# A nanobody interface with protein adenylyltransferase

The target is protein adenylyltransferase from *Methanococcus maripaludis*.

Target sequence: MIIMLSKTSILNDKRIQELCERENIVYLGLFGSYSRGEETKDSDIDFLVKFSGNKSLFKIIKISKELSKIFGKKVDLVTENSLSKYIKKDVLKDIEVIYNVE

Starting nanobody, numbered sequentially along the chain: EVQLVESGGGVVQPGGSLRLSCAASGFNIFFPDMYWYRQAAGIERELIASISGKGYTDYVDSVKGRFTISRDNSENTMYLQMNSLRAEDTGLYYCARFGGDDQDDYDPDNPDDLYWGQGTLVTVSS

Predicted structure:
């Protein structure tokens, strides 16, 4: 069976660890359909991200694009500031932590 | 044909408000990620706000809490509500979307990789 991209393959990809170190990411967590095991072939990959300092939106988009190339799927990088307080609880409930050096 | 047309710019006093519109035509009912940029004199074009296809929004710190990006799918239009405007917000404002639909990578630092509108001028004069 050709493996569809799965939560397990995402959580264990060493290229993510290298990217997080390079880009000063202090927290990266998977949420959304991939974390719940509900993804389809058309599902985007959703990550919650925190940086050690300010990161421009340009740099966030470039990181998202790099991750999209790694996985062959669209990646949404979502910061805490981009979550409304009304959905933040649900996002945090789904979180599978990939990288955390906070 | 993909087209983006910005409107709603003008001259306002500091502390004032404007609502910019970005009318879209020529692409699917499922909006891709959409962006607002601005360009002030002496400054490179700055990405200031984004909204993902799923509706997640993000802002640069300088506009967070003052600007709100939104979309109205029934009007095929994106908006930027700008409150508490300051002189440093003066500039030409553009909306943008991704050019490619799949594997064609774009460089967000390269304007030729995105579809752009013509821009709408916002002037905040003290």
């Amino acid at each position: 069976m050709i493996i569809m991209l799965s939560k397990t393959s995402i959580l264990n990809d060493k290229r993510i660890q290298e990217l997080c170190e390079r880009e000063n990411i202090v927290y990266l967590g998977l949420f959304g359909s991939y974390s719940r095991g509900e993804e389809t072939k058309d599902s985007d990959i959703d990550f919650l991200v925190k940086f050690s300092g300010n990161k421009s939106l340009f740099k966030i988009i470039k990181i998202s694009k790099e991750l999209s190339k790694i996985f062959g799927k669209k990646v949404d990088l979502v910061t805490e500031n981009s979550l409304s307080k009304y959905i933040k609880k649900d996002v945090l409930k789904d979180i599978e932590v990939i990288y955390n050096v906070e | 044909e993909v087209q983006l047309v910005e409107s709603g710019g003008g001259v306002v006093q500091p502390g004032g408000s404007l609502r910019l519109s970005c009318a879209a035509s020529g692409f699917n009912i499922f909006f891709p990620d959409m962006y607002w940029y601005r360009q002030a004199a002496g400054i490179e074009r700055e990405l200031i706000a984004s909204i993902s296809g799923k509706g997640y929004t993000d802002y640069v710190d300088s506009v967070k809490g003052r600007f709100t990006i939104s979309r109205d799918n029934s009007e095929n239009t994106m908006y930027l509500q700008m409150n508490s405007l300051r002189a440093e917000d003066t500039g030409l404002y553009y909306c943008a979307r991704f050019g490619g639909d799949d594997q064609d990578d774009y460089d967000p630092d390269n304007p030729d990789d995105l579809y752009w509108g013509q821009g709408t001028l916002v002037t905040v004069s003290s």

All structures here are computer models, and all effects on binding are predicted from them rather than measured.

## CDR2 and the far end of CDR3

Step 1. In the model, the binder change K54Y would impair recognition of the target. True?

Prediction: True, recognition would be impaired. In CDR2, K54 rests against target D44 and forms a salt bridge with target D46. Tyrosine lacks the positive charge that likely suits this acidic patch, and the variant cannot be placed reliably. The starting nanobody remains the parent sequence.

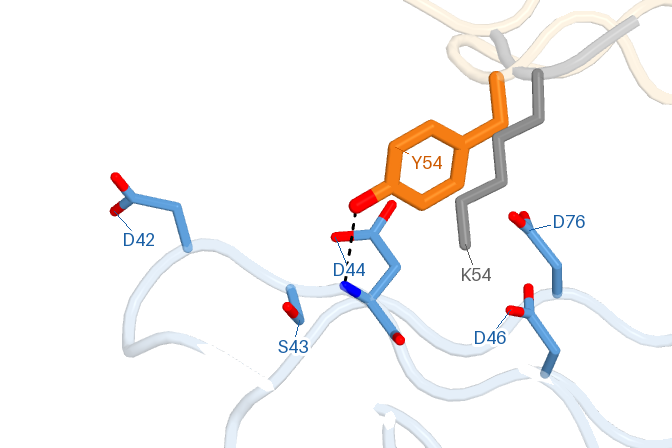
K54Y near target D44, D46 and D76, with the old side chain gray, the new one orange and target residues blue. Dashes in these pictures mark polar contacts in a single prediction; the text goes by what most predictions agree on, which may be fewer bonds.

Step 2. Does S52R raise, lower or preserve predicted binding?

Prediction: It roughly preserves it. Binder S52 only grazes target D76, whereas arginine forms a salt bridge with it and a hydrogen bond to the target L77 backbone. Binder D58 also gains a hydrogen bond to target S82. Why these additions bring no benefit is unclear, and the change is not kept.

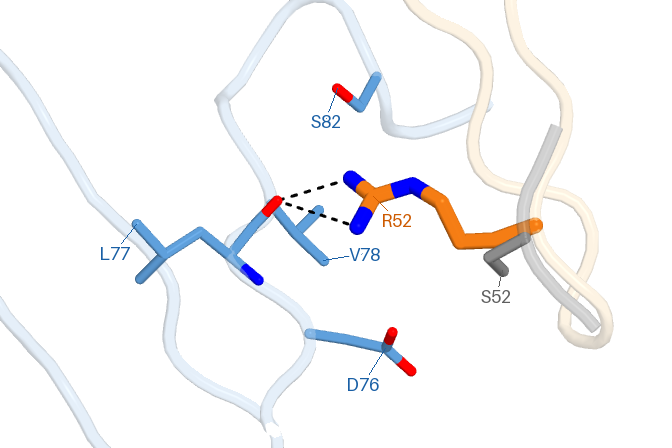
S52R beside target D76, L77, V78 and S82.

Step 3. Does Y56A+D109M gain or lose modelled affinity compared with the parent sequence?

Prediction: It loses affinity. Binder Y56 lies against the hydrophobic target residues F31, V78, L83 and I87, while binder D109 pairs with target K62. The variant has no dependable pose, and either the missing ring or the missing charge could be responsible.

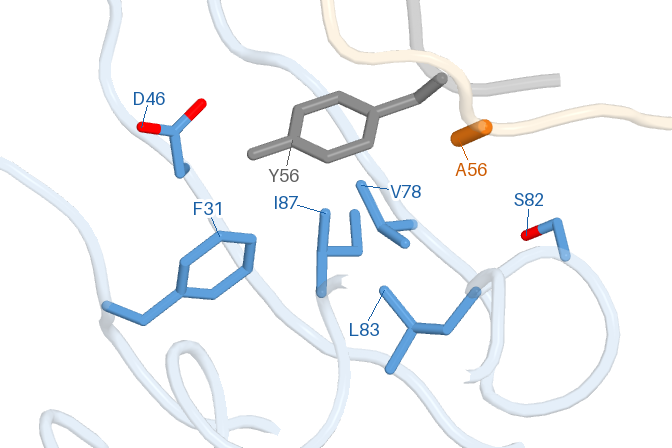
Y56A among target F31, V78, L83 and I87.

Step 4. Is D109Y alone bad news for predicted binding?

Prediction: Yes, binding suffers. In CDR3, D109 touches K62 on a target helix and forms a salt bridge with it. With tyrosine, the model finds no convincing arrangement, which suggests that the negative charge matters here.

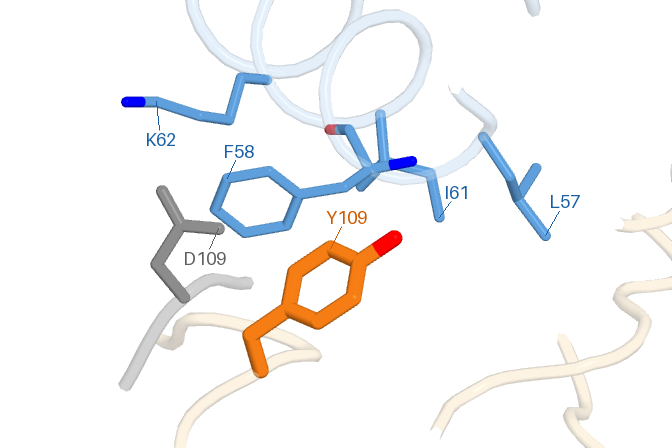
D109Y near target F58, I61 and K62.

Step 5. K54R+Y56D would impair modelled recognition. True?

Prediction: True, it would be impaired. Arginine retains the binder's positive charge near target D46, but aspartate replaces the ring facing target F31 and V78. A small acid on that hydrophobic surface is the likelier problem, though the changes come together and the resulting pose is uncertain.

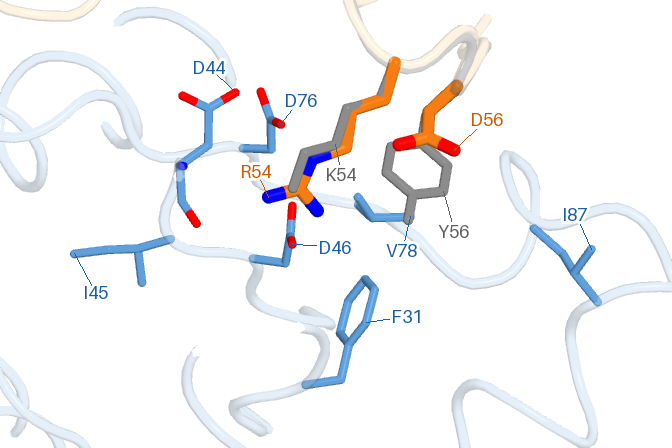
K54R+Y56D laid onto the earlier design's pose, with target F31, D44, D46 and V78.

Step 6. Is P108V expected to raise, lower or preserve binding?

Prediction: Binding is about preserved. Valine covers target F58, I61 and K62 just as proline does, although binder Y56 loses touch with target L83. This helical surface seems to accept either nonpolar side chain. The parent sequence keeps proline.

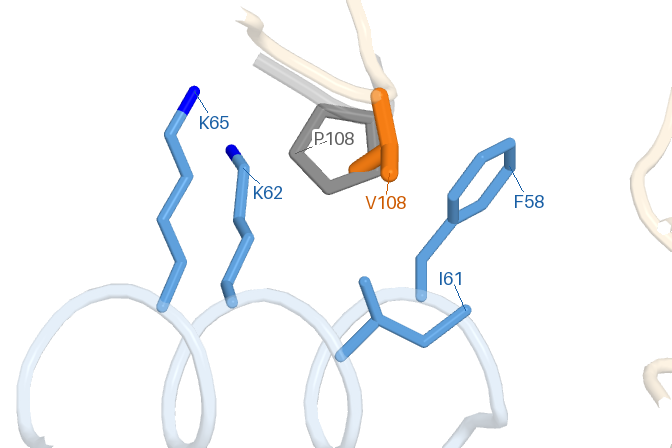
P108V against target F58, I61 and K62.

Step 7. Does the K54R+Y59L variant gain or lose computed affinity?

Prediction: Neither; affinity is roughly conserved. Arginine keeps the salt bridge to target D46 but gives up the packing against target D44, consistent with charge being the main requirement. Binder Y59 only brushes target L57, and leucine makes no lasting contact. Neither change is carried forward.

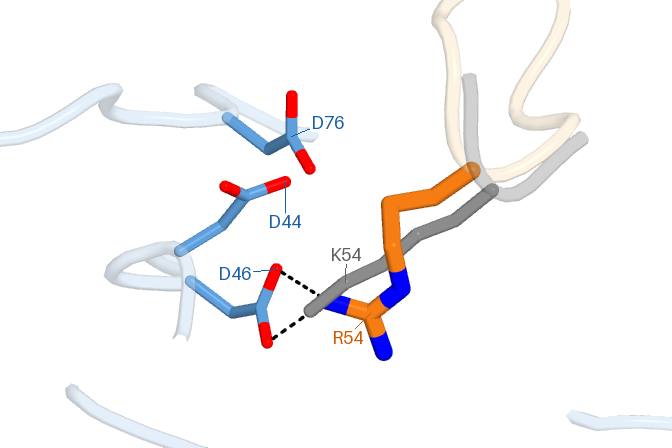
K54R beside target D44, D46 and D76.

Step 8. Does D107S spell trouble for predicted binding?

Prediction: No, the news is neutral. Neither aspartate nor serine holds a contact with the target from this CDR3 position, so there is apparently little to lose. The parent sequence keeps D107.

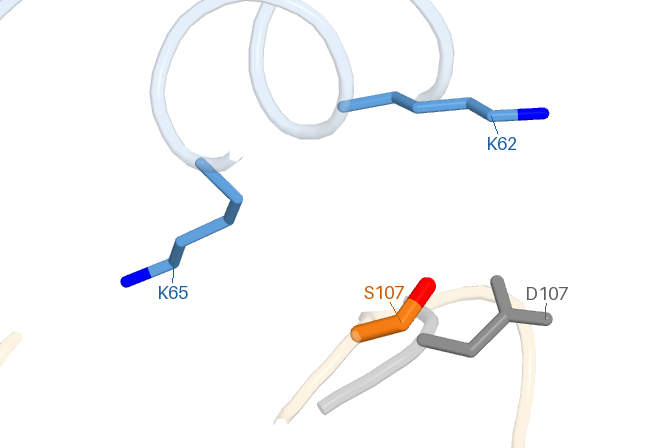
D107S with target K62 and K65.

Step 9. Y59M would impair recognition in the model. True?

Prediction: Not true; recognition stays about steady. Methionine, like tyrosine, merely skims target L57, which suggests a peripheral position. Binder P108 loses its contact with target K62 at no evident cost. The parent sequence is still the starting nanobody.

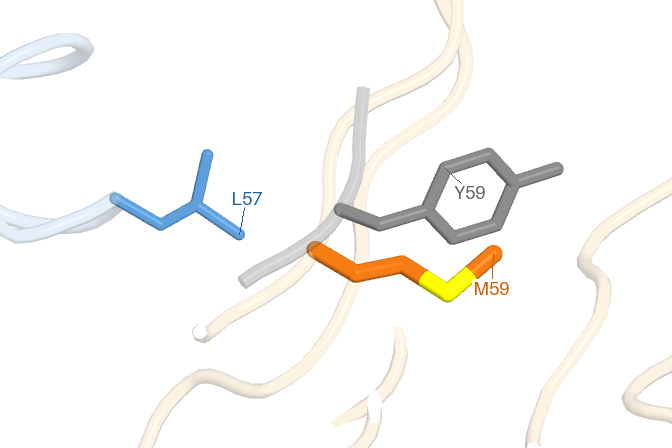
Y59M next to target L57.

## CDR3 along the target helix, and the middle of CDR2

Step 10. Does D102F+P108I raise, lower or preserve modelled binding?

Prediction: It raises it. Binder D102 has no stable partner, but phenylalanine lies against target S68, G72, K73 and K74, and its backbone forms a hydrogen bond to target K65. Isoleucine keeps proline's contacts with target F58, I61 and K62. The added surface at position 102 plausibly helps, but neither change is tested alone. Both enter the parent sequence.

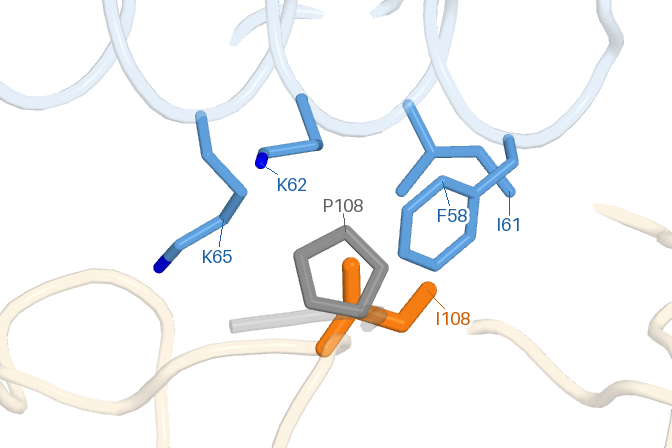
P108I against target F58, I61, K62 and K65.

Step 11. Against this new parent sequence, does K54N gain or lose predicted affinity?

Prediction: It loses a great deal. Asparagine is shorter than lysine and uncharged, so it cannot reproduce the salt bridge to target D46, and no trustworthy pose emerges. Together with the tyrosine and arginine variants, this points to a need for positive charge.

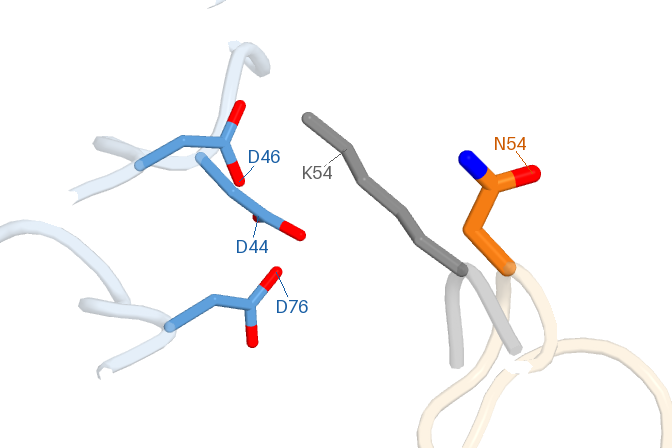
K54N laid onto the earlier design's pose, near target D44, D46 and D76.

Step 12. Plainly put, is S52K+I108S bad for modelled binding?

Prediction: Yes, binding suffers. Lysine replaces a serine at the fringe of target D76, while serine removes the nonpolar bulk facing target F58 and I61. The complex cannot be modelled with confidence. Since position 52 tolerates arginine in an earlier step, I108S is the stronger suspect, though it is not isolated.

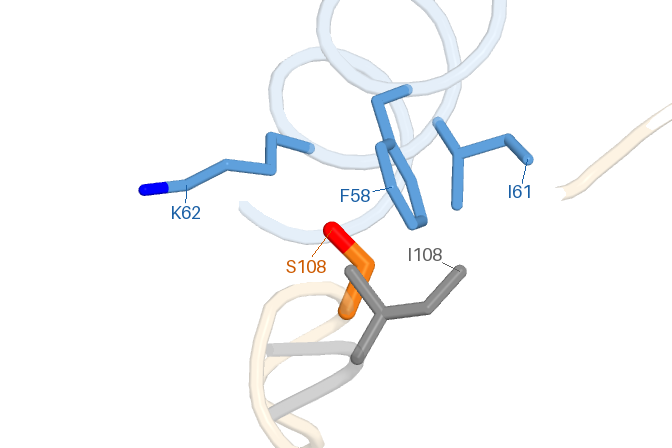
I108S near target F58, I61 and K62.

Step 13. D58N+F102D would impair predicted recognition. True?

Prediction: True, recognition would weaken. Binder N58 still touches target L57 and adds a hydrogen bond to target S82, but D102 retains none of the phenylalanine's contacts. Binder V60 also parts from target L57, and binder D105 loses its salt bridge to target K69. This supports a role for F102 without excluding an effect of D58N.

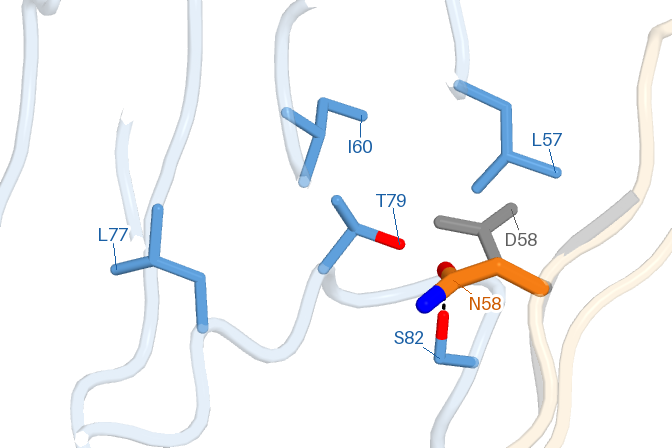
D58N among target L57, T79 and S82.

Step 14. Does Y56H raise, lower or preserve computed binding?

Prediction: It lowers it sharply. In the parent sequence, Y56 sits against target F31, V78 and L83. Histidine is aromatic too, but smaller and more polar, so it probably covers this patch poorly. The variant has no reliable placement to confirm that.

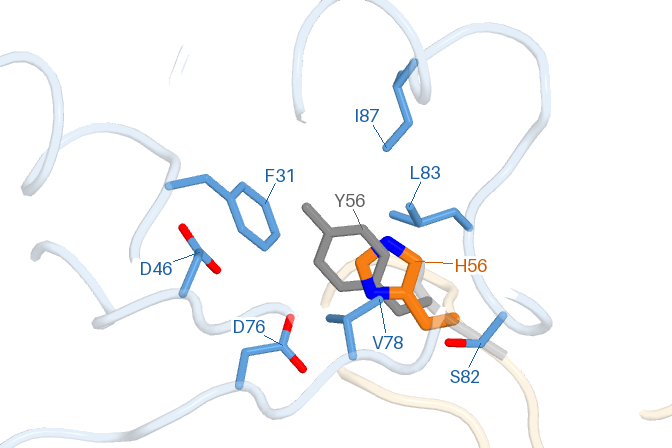
Y56H near target F31, V78, L83 and I87.

Step 15. Is Y56H+F102I expected to gain or lose affinity?

Prediction: It loses heavily. The binder gives up both the tyrosine facing target F31 and the phenylalanine spanning target S68, G72, K73 and K74, and its pose is unresolved. Because Y56H alone causes a large drop, this step says little about isoleucine at 102.

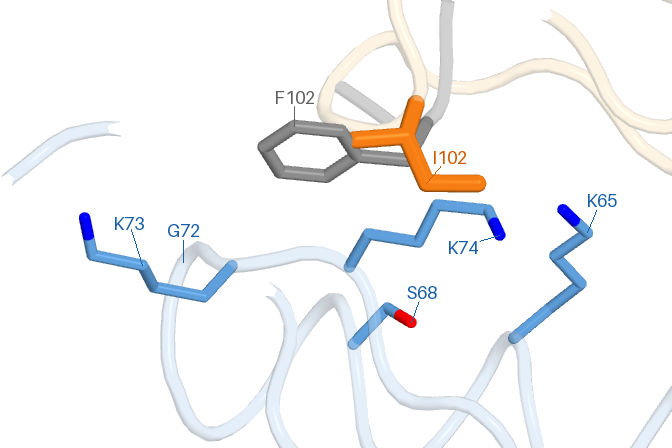
F102I beside target K65, S68, G72, K73 and K74.

## CDR2 beside target T79 and S82

Step 16. Is T57A bad news for binding in the model?

Prediction: No, good news: binding rises. The backbone of binder T57 forms a hydrogen bond to target S82, whereas alanine makes only glancing contact with that residue. The contacts do not explain the improvement. T57A joins the parent sequence.

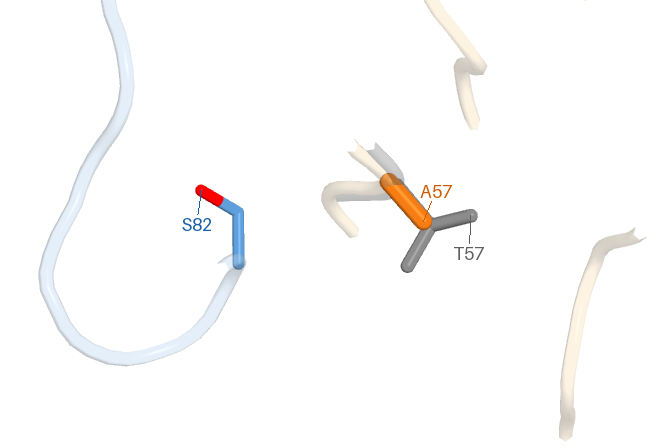
T57A next to target S82.

Step 17. D58L would impair computed recognition. True?

Prediction: Not true; recognition would improve. Binder D58 touches target L57 and forms a hydrogen bond to target T79, while leucine packs against both. A nonpolar side chain may suit these neighbors better because it avoids the cost of stripping water from a charge. D58L is carried forward.

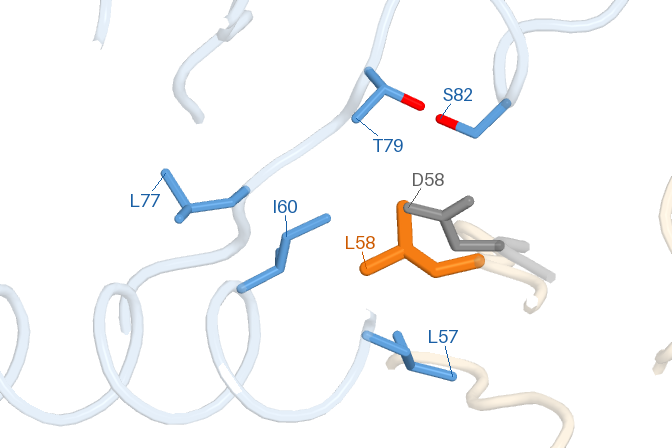
D58L among target L57, I60, L77 and T79.

## CDR3 beside the target's lysines

Step 18. Does D105R raise, lower or preserve predicted binding?

Prediction: It lowers it. Binder D105 forms a salt bridge with target K69, but arginine, presumably repelled by that lysine, finds no regular partner. Binder F102 and D104 also lose their backbone hydrogen bonds to target K65, although binder F98 gains a contact there. The parent sequence keeps D105.

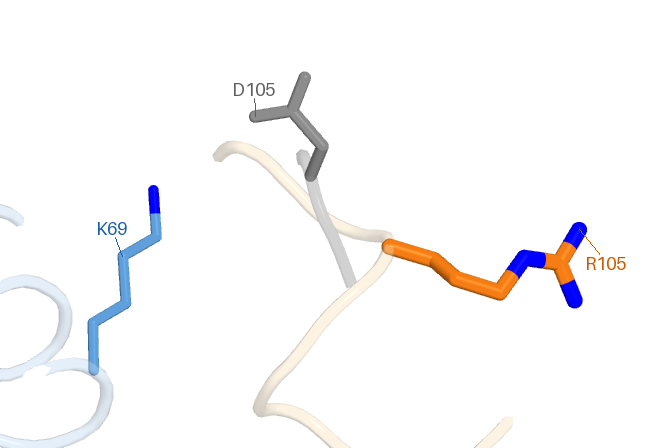
D105R near target K69.

Step 19. Does D107W gain or lose modelled affinity relative to the parent sequence?

Prediction: It loses by a wide margin. Binder D107 just reaches target K62. Tryptophan makes no persistent contact, and binder I108 loses its own contact with that lysine. Since serine is tolerated in an earlier parent sequence, the bulky ring may disturb the loop, but the contacts alone hardly explain so large a loss.

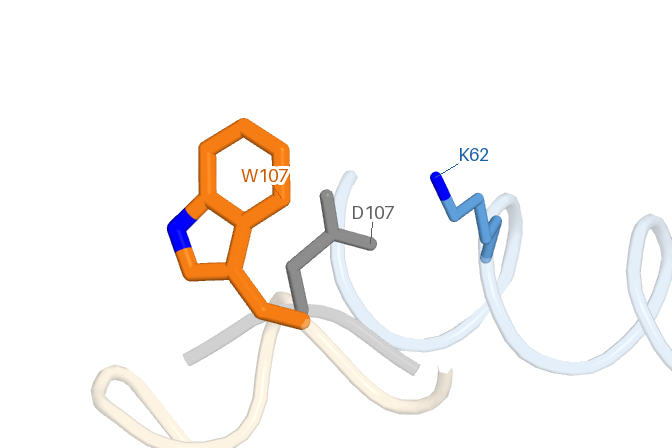
D107W near target K62.

## The whole interface

The best design overall carries T57A+D58L+D102F+P108I and is predicted to bind far better than the starting nanobody, with a confidently modelled interface.

Final sequence: EVQLVESGGGVVQPGGSLRLSCAASGFNIFFPDMYWYRQAAGIERELIASISGKGYALYVDSVKGRFTISRDNSENTMYLQMNSLRAEDTGLYYCARFGGDFQDDYDIDNPDDLYWGQGTLVTVSS

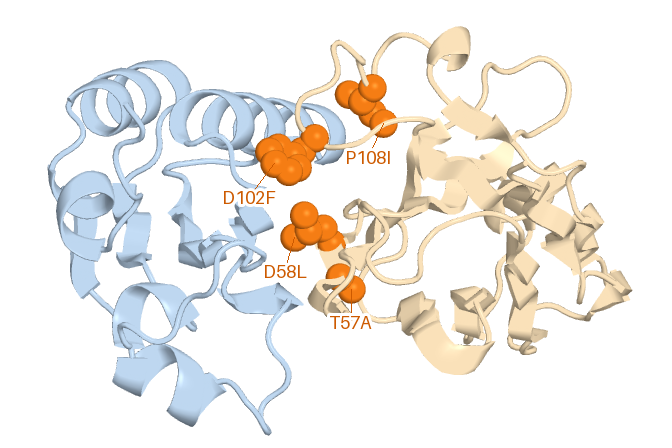
The final complex, with the target pale blue, the binder pale orange and side chains that differ from the start as orange spheres.

In CDR2, the predictions favor a positive side chain at 54 for target D46, tyrosine at 56 for the hydrophobic patch around target F31 and V78, alanine over threonine at 57, and leucine at 58 against target L57 and T79.

In CDR3, they favor phenylalanine at 102 along the target loop from G72 to K74, together with a nonpolar residue at 108 facing target F58 and I61. Aspartates at binder 105 and 109 complement target K69 and K62, respectively.

The predictions argue against removing the charge at binder 54, shrinking the ring at 56, reversing the charge at 105, placing tryptophan at 107 or trading the acid at 109 for tyrosine. Less certainly, they also disfavor a small polar residue at 108.